Engineer: The target is the GYD domain from Halobacteria: MPTYITHVDVDGDEYQNPQELASIWGSIREDVRQLGGEILDTHVVLGPYDFDVRFEVSDDWEAFQVTQVIERHGLDTETMQALPIERLGEVVEDV

The starting nanobody, numbered sequentially along its chain, is: DVQLVESGGGLVQPGGSLRLSCAASGFTFSLNNMGWFRQAPGKEREFIGAIKGFTGRTYYADSEQGRFTISRDNSKNTLYLQMNSLRPEDTAVYYCAKLGRFGGGRVTTEDVKYWGQGTLVTVSS

Predicted complex (target, then binder):
């Protein structure tokens, strides 16, 4: 099952306090499961974004739907498919 | 009502230092992204740097040379810009800004939700 990483940025106008911001991740996790996916990891990150989310879904269409689930909570996302580092050997051999 | 009130501008000699303040009200200060811009005479507003609301992490324009430091005090709803080693080229009106979402750390005037009125900094002998 393909893995995706999404970078998440908070719209501070959607939240009154950090506890409210922290509370949404249980709901998001459940919504992703209803789409047939799974959130593998969620981290607060110390970069230009606020969170990183790693998740699995069947394809890019379902990955797009996961991004919409997240964005409904007043979050902005930038999403990419992640491939195992081991795939680098396959790319070299195909050339 | 969002209000952003800059203060601390004035006349300073080259090589001097100045700290600008921005008193903010009308929104949850500790969760919102904030930044500083400046506008020299005859030029467009230029991004200086930003602070992420949630994490408090700071980001500076690629052209920034390490002379300016952004900080905040969430208990006072106040954003700061510490400016050191000032040069005549730093003469500008300095604006506090409440930013919207921004990803990747790149900020332009299009990312600004609200502007302050500005405070004039003049660096001259």
């Amino acid at each position: 099952m393909p893995t995706y990483i999404t970078h998440v940025d908070v719209d501070g106008d959607e939240y009154q306090n950090p506890q409210e911001l922290a509370s949404i991740w249980g709901s998001i996790r459940e919504d992703v499961r209803q789409l047939g996916g799974e959130i593998l990891d969620t981290h607060v990150v110390l970069g230009p974004y606020d969170f990183d989310v790693r998740f699995e879904v069947s394809d890019d269409w379902e990955a797009f739907q996961v991004t919409q689930v997240i964005e409904r909570h007043g979050l902005d996302t930038e999403t990419m498919q992640a491939l195992p580092i081991e795939r680098l050997g396959e790319v070299v051999e195909d050339v | 009502d969002v209000q952003l009130v800059e203060s601390g501008g004035g006349l300073v000699q080259p090589g001097g230092s100045l700290r600008l303040s921005c008193a903010a009200s009308g929104f949850t200060f500790s969760l919102n992204n904030m930044g500083w811009f400046r506008q020299a005479p005859g030029k467009e507003r230029e991004f200086i740097g930003a602070i992420k609301g949630f994490t408090g992490r700071t980001y500076y324009a690629d052209s920034e040379q390490g002379r300016f430091t952004i900080s905040r005090d969430n208990s006072k709803n106040t954003l700061y810009l510490q400016m050191n080693s000032l040069r005549p080229e730093d003469t500008a009106v300095y604006y506090c800004a409440k930013l919207g979402r921004f990803g990747g750390g790149r900020v332009t005037t299009e990312d600004v939700k609200y502007w302050g009125q500005g405070t004039l900094v003049t660096v001259s002998s």

Analyst: All structures and binding effects here are computed and would need experimental confirmation.

Engineer: In the binder's CDR2, Lys52 forms salt bridges with target Asp9 and Asp50, and rests against Pro48 while hydrogen-bonding to its backbone. Estimate whether Lys52Val improves, impairs or maintains binding.

Analyst: It likely impairs binding severely. No reliable bound structure emerges, probably because valine has neither the reach nor the charge to pair with the aspartates.

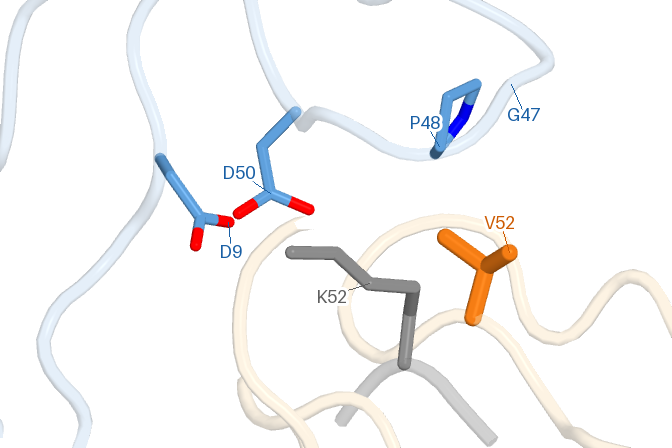
Lys52Val beside target Asp9, Gly47, Pro48 and Asp50, with the old side chain gray, the new one orange and target residues blue. The close-ups each come from a single predicted structure, whose polar contacts are dashed; only those that persist from model to model count as bonds in the text.

Engineer: My colleague thinks Lys52Asn, a polar replacement for the same bridging lysine, binds more poorly than the starting design. Is that true?

Analyst: Yes, far more poorly by prediction, again without a dependable pose. Polarity alone apparently cannot substitute for a long, positive side chain.

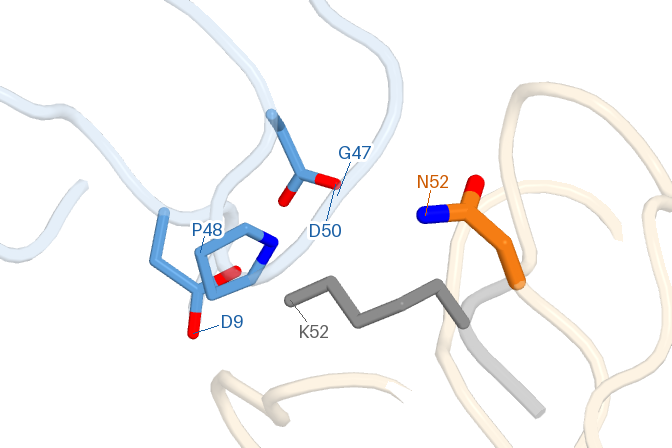
Lys52Asn beside target Asp9, Gly47, Pro48 and Asp50.

Engineer: Binder Asn32 in CDR1 lies against target Gly12. With Asn32Asp, is binding tightened or loosened?

Analyst: Greatly loosened, as modelled. The binder's placement is uncertain, but the added negative charge may be repelled by target Asp11 and Asp13.

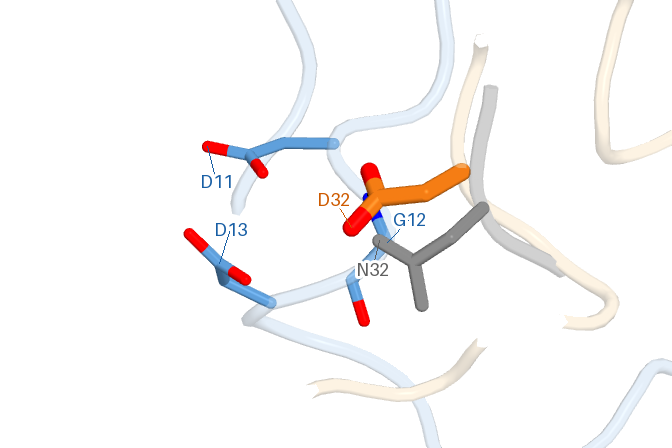
Asn32Asp near target Asp11, Gly12 and Asp13.

Engineer: Binder Asn33 only grazes target Asp9 and Val10. True or false: with Asn33Ala, the nanobody no longer binds as well.

Analyst: True, it is predicted to bind less well, with no trustworthy pose. Such faint contacts do not explain the loss.

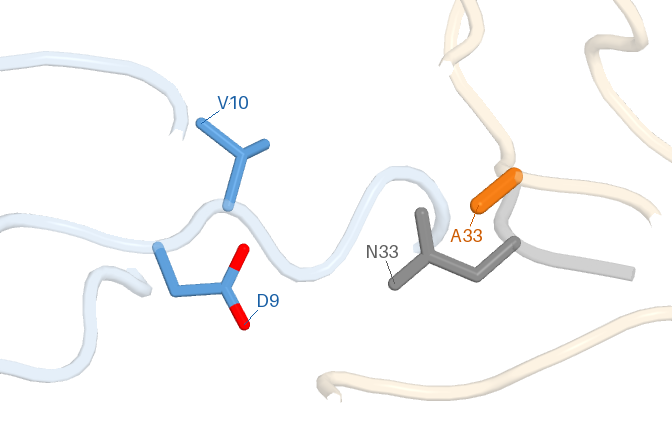
Asn33Ala near target Asp9 and Val10.

Engineer: Binder Phe54 in CDR2 nestles among target Leu21, Val44, Asp50 and Phe51. Is Phe54Ile an upgrade or a downgrade?

Analyst: Neither; a predicted sideways move, so Phe54 stays. Isoleucine retains the Leu21 and Asp50 contacts, while target Asp9 gains contact with binder Arg101 and loses its hydrogen bond to the backbone of binder Phe102. A smaller hydrophobic group seems adequate for this mostly nonpolar patch.

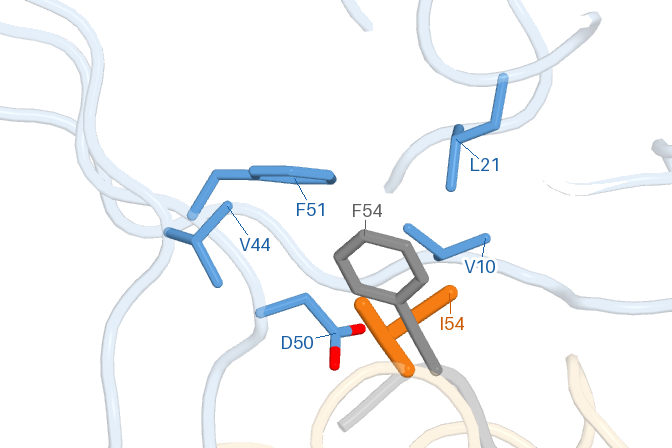
Phe54Ile among target Val10, Leu21, Val44, Asp50 and Phe51.

Engineer: At that same patch, does Phe54Ser strengthen or weaken the complex?

Analyst: It weakens the computed complex drastically, leaving no clear binding arrangement. Serine is probably too small and polar to cover the patch.

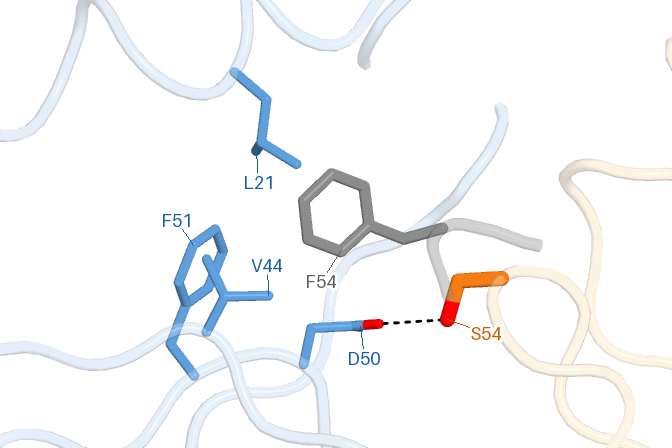
Phe54Ser among target Leu21, Val44, Asp50 and Phe51.

Engineer: Phe54Lys puts a longer side chain there. Would you estimate improved, impaired or maintained binding?

Analyst: Likely impaired, and heavily, with no settled pose. Burying a charge against the target's leucine, valine and phenylalanine is presumably costly, even with Asp50 nearby.

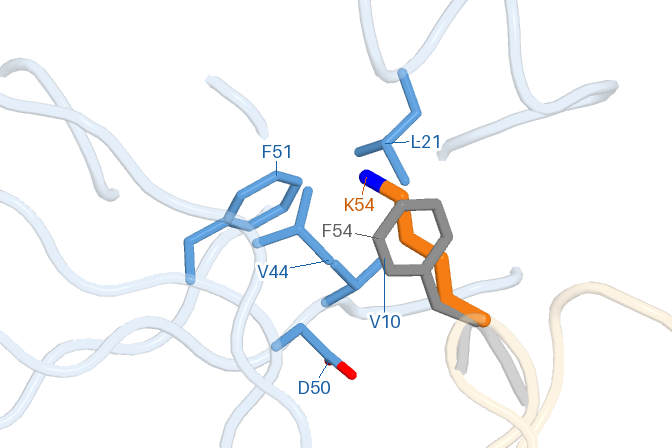
Phe54Lys, laid onto the earlier design's pose, with target Val10, Leu21, Val44, Asp50 and Phe51.

Engineer: Phe54Trp offers that patch a larger ring system. My colleague expects poorer binding. Do you agree?

Analyst: No, predicted binding is comparable. Tryptophan keeps target Leu21, Val44 and Asp50 and trades Phe51 for Pro18. Binder Thr55 leaves target Leu46, and the backbone of binder Gly104 loses its hydrogen bond to target Tyr49. Hydrophobic character appears to matter more than exact shape, and Phe54 stays.

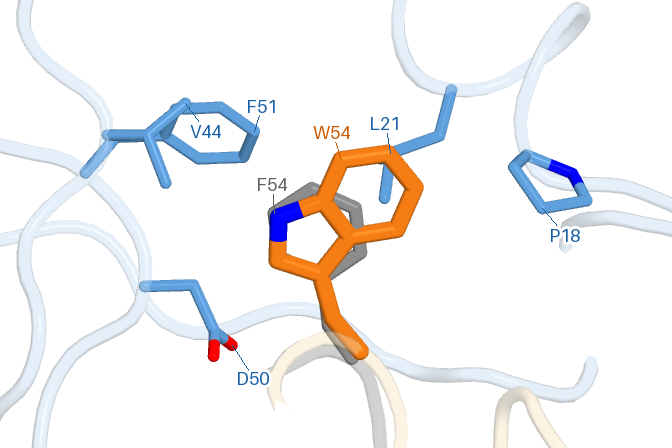
Phe54Trp among target Pro18, Leu21, Val44, Asp50 and Phe51.

Engineer: In CDR3, binder Lys98 makes a salt bridge with target Asp13. Does Lys98Tyr tighten or loosen binding?

Analyst: It loosens it sharply in the prediction, and the binder cannot be placed reliably. Losing the charge pair is the likely cause.

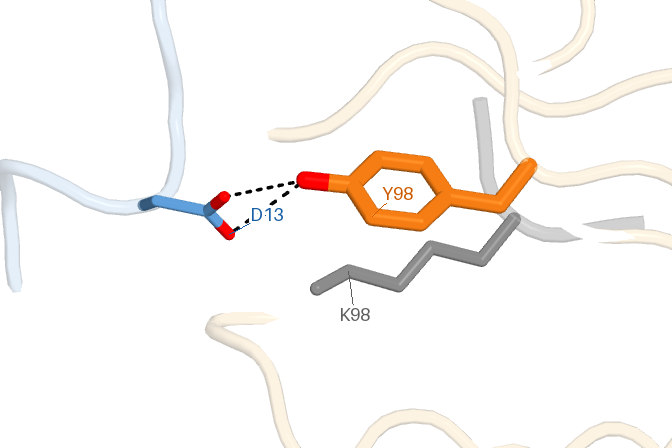
Lys98Tyr beside target Asp13.

Engineer: Binder Arg101, also in CDR3, just brushes target Asp9 and Asp76. True or false: the Arg101Val candidate binds less well than the best design so far.

Analyst: False; it is expected to bind about as well, so the starting design stands. Valine contacts target Asp9, Asp11 and Asp76, which suggests that modest packing can make up for a loosely engaged charge.

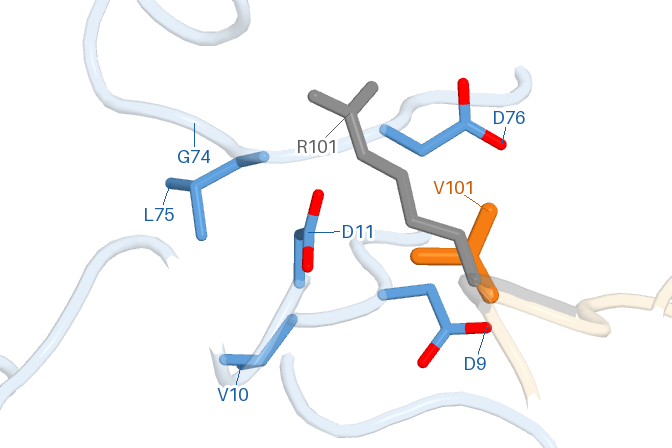
Arg101Val with target Asp9, Val10, Asp11, Gly74, Leu75 and Asp76.

Engineer: Is replacing that same lightly touching arginine through Arg101Phe an upgrade or a downgrade?

Analyst: A predicted upgrade, making this the best design so far. The ring spreads across target Asp9, Val10, Asp11, Leu75 and Asp76. Binder Asn32 gains a hydrogen bond to the target's Asp13 backbone, although binder Arg57 and Gly104 lose theirs to target Leu46 and Tyr49. The benefit may come from reaching the nonpolar Val10 and Leu75, which valine misses.

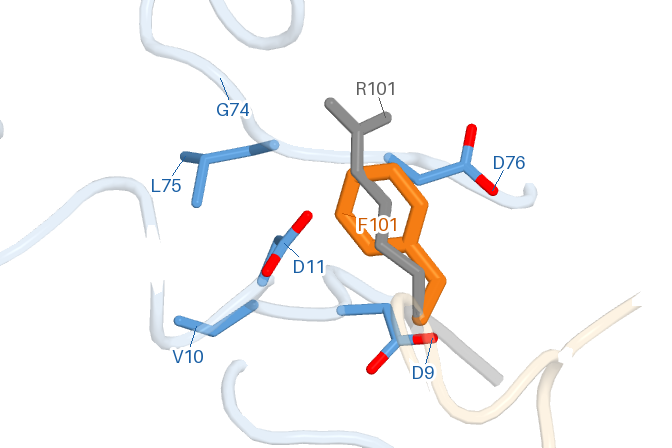
Arg101Phe with target Asp9, Val10, Asp11, Gly74, Leu75 and Asp76.

Engineer: With Phe101 carried forward, binder Arg57 in CDR2 simply leans on target Leu46. Does Arg57Tyr strengthen or weaken the complex?

Analyst: It strengthens the modelled complex and is kept. Tyrosine covers target Leu46 and Gly47, while binder Tyr59 gives up its packing and hydrogen bond with Gly47. A flat ring plausibly suits this leucine and the exposed glycine backbone better than a flexible, charged chain.

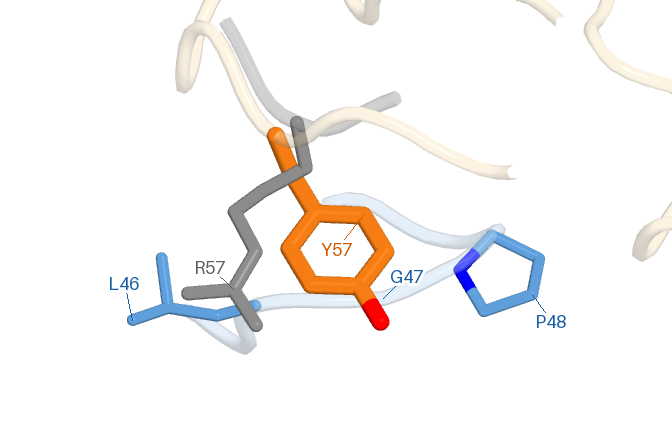
Arg57Tyr beside target Leu46, Gly47 and Pro48.

Engineer: Binder Thr55 also touches target Leu46. Estimate whether Thr55Asn improves, impairs or maintains binding.

Analyst: It likely maintains it, so Thr55 stays. Asparagine still touches Leu46 and hydrogen-bonds to the target backbone at Val45, Gly47 and Tyr49. Binder Lys52 gains packing against target Asp50 but loses its hydrogen bond to Pro48, and binder Tyr57 leaves Leu46. Those losses, plus the cost of stripping water from polar groups, may cancel the gains.

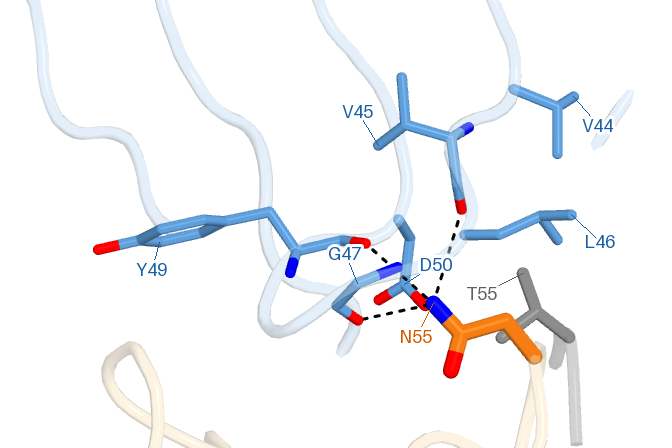
Thr55Asn with target Val44, Val45, Leu46, Gly47, Tyr49 and Asp50.

Engineer: Binder Leu31 in CDR1 lies along target Tyr15, Gln16, Asn17 and Pro18. My colleague thinks Leu31Gln binds more poorly than the best design so far. What is your opinion?

Analyst: Computed binding is comparable, and Leu31 remains. Glutamine exchanges that packing for hydrogen bonds to the target backbone at Gly12 and Tyr15, apparently an even trade.

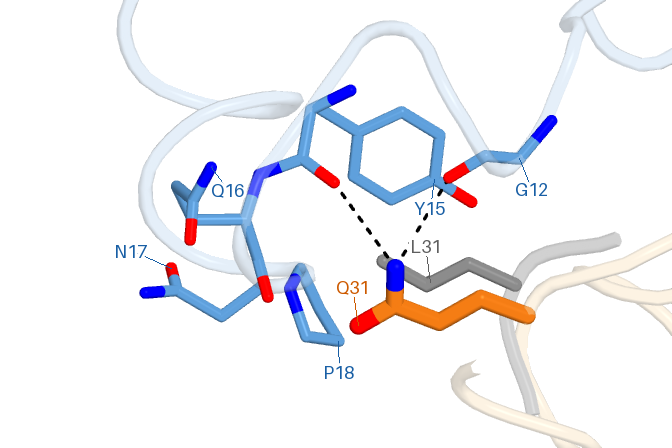
Leu31Gln with target Gly12, Tyr15, Gln16, Asn17 and Pro18.

Engineer: Binder Phe102 in CDR3 sits against target Pro48, and its backbone hydrogen-bonds to target Asp9. With Phe102Thr, is binding tightened or loosened?

Analyst: Tightened, by the look of the prediction, so this replacement is carried forward. Threonine keeps the backbone bond and adds hydrogen bonds to Asp9 and the Pro48 backbone. Binder Asn33 also gains one to the target's Val10 backbone. A small hydroxyl-bearing side chain seems to satisfy polar partners that the ring cannot.

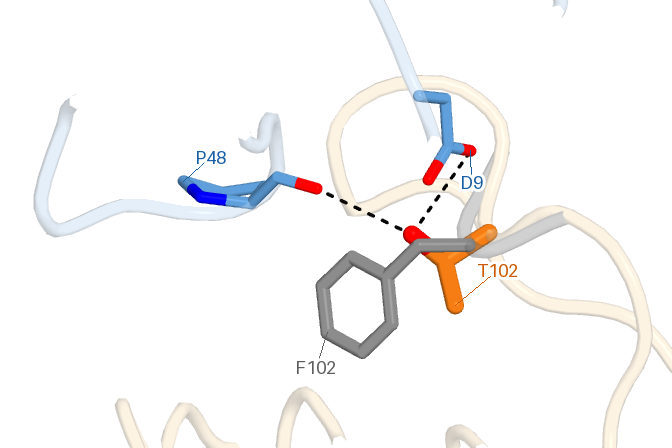
Phe102Thr beside target Asp9 and Pro48.

Engineer: Back at binder Thr55, against target Leu46, true or false: with Thr55Trp, the candidate no longer binds as well as the best design so far.

Analyst: True, it is predicted to bind less well, and threonine stays. Tryptophan reaches target Val44 as well as Leu46, and binder Tyr57 picks up target Pro48. However, binder Phe54 loses target Val44 and Phe51 while gaining Pro18, so the bulky ring may crowd its neighbor out of position.

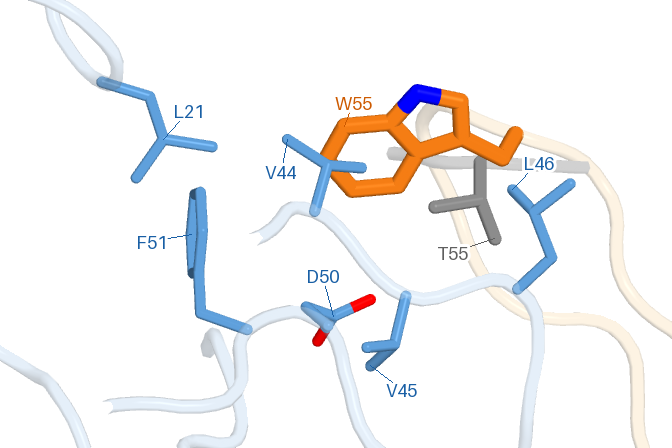
Thr55Trp with target Leu21, Val44, Val45, Leu46, Asp50 and Phe51.

Engineer: Which design comes out best overall?

Analyst: The one combining Arg101Phe, Arg57Tyr and Phe102Thr, predicted to bind far better than the start: DVQLVESGGGLVQPGGSLRLSCAASGFTFSLNNMGWFRQAPGKEREFIGAIKGFTGYTYYADSEQGRFTISRDNSKNTLYLQMNSLRPEDTAVYYCAKLGFTGGGRVTTEDVKYWGQGTLVTVSS

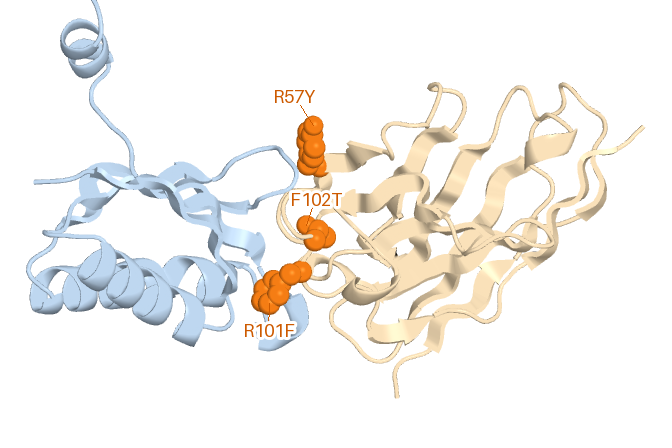
The final complex, with the target pale blue, the binder pale orange and side chains that differ from the start as orange spheres.

Engineer: What does this target want from a binder?

Analyst: The predictions favor positive side chains paired with its acidic residues, notably binder Lys52 with target Asp9 and Asp50, and binder Lys98 with target Asp13. In the final model, binder Lys113 also bridges to target Asp11 and Asp13, and binder Arg106 to target Glu78, though no candidate tests either.

Around those charges, they favor a binder with a sizeable hydrophobic residue at 54, aromatic rings at 57 and 101, a small hydrogen-bonding threonine at 102, and asparagine retained at 32 and 33. Position 31 accepts leucine or glutamine, and 55 accepts threonine or asparagine, so extra hydrogen bonds do not always pay. They argue against removing the lysines at 52 or 98, adding negative charge at 32, trimming 33 to alanine, placing a small polar or charged residue at 54, or crowding it with tryptophan at 55.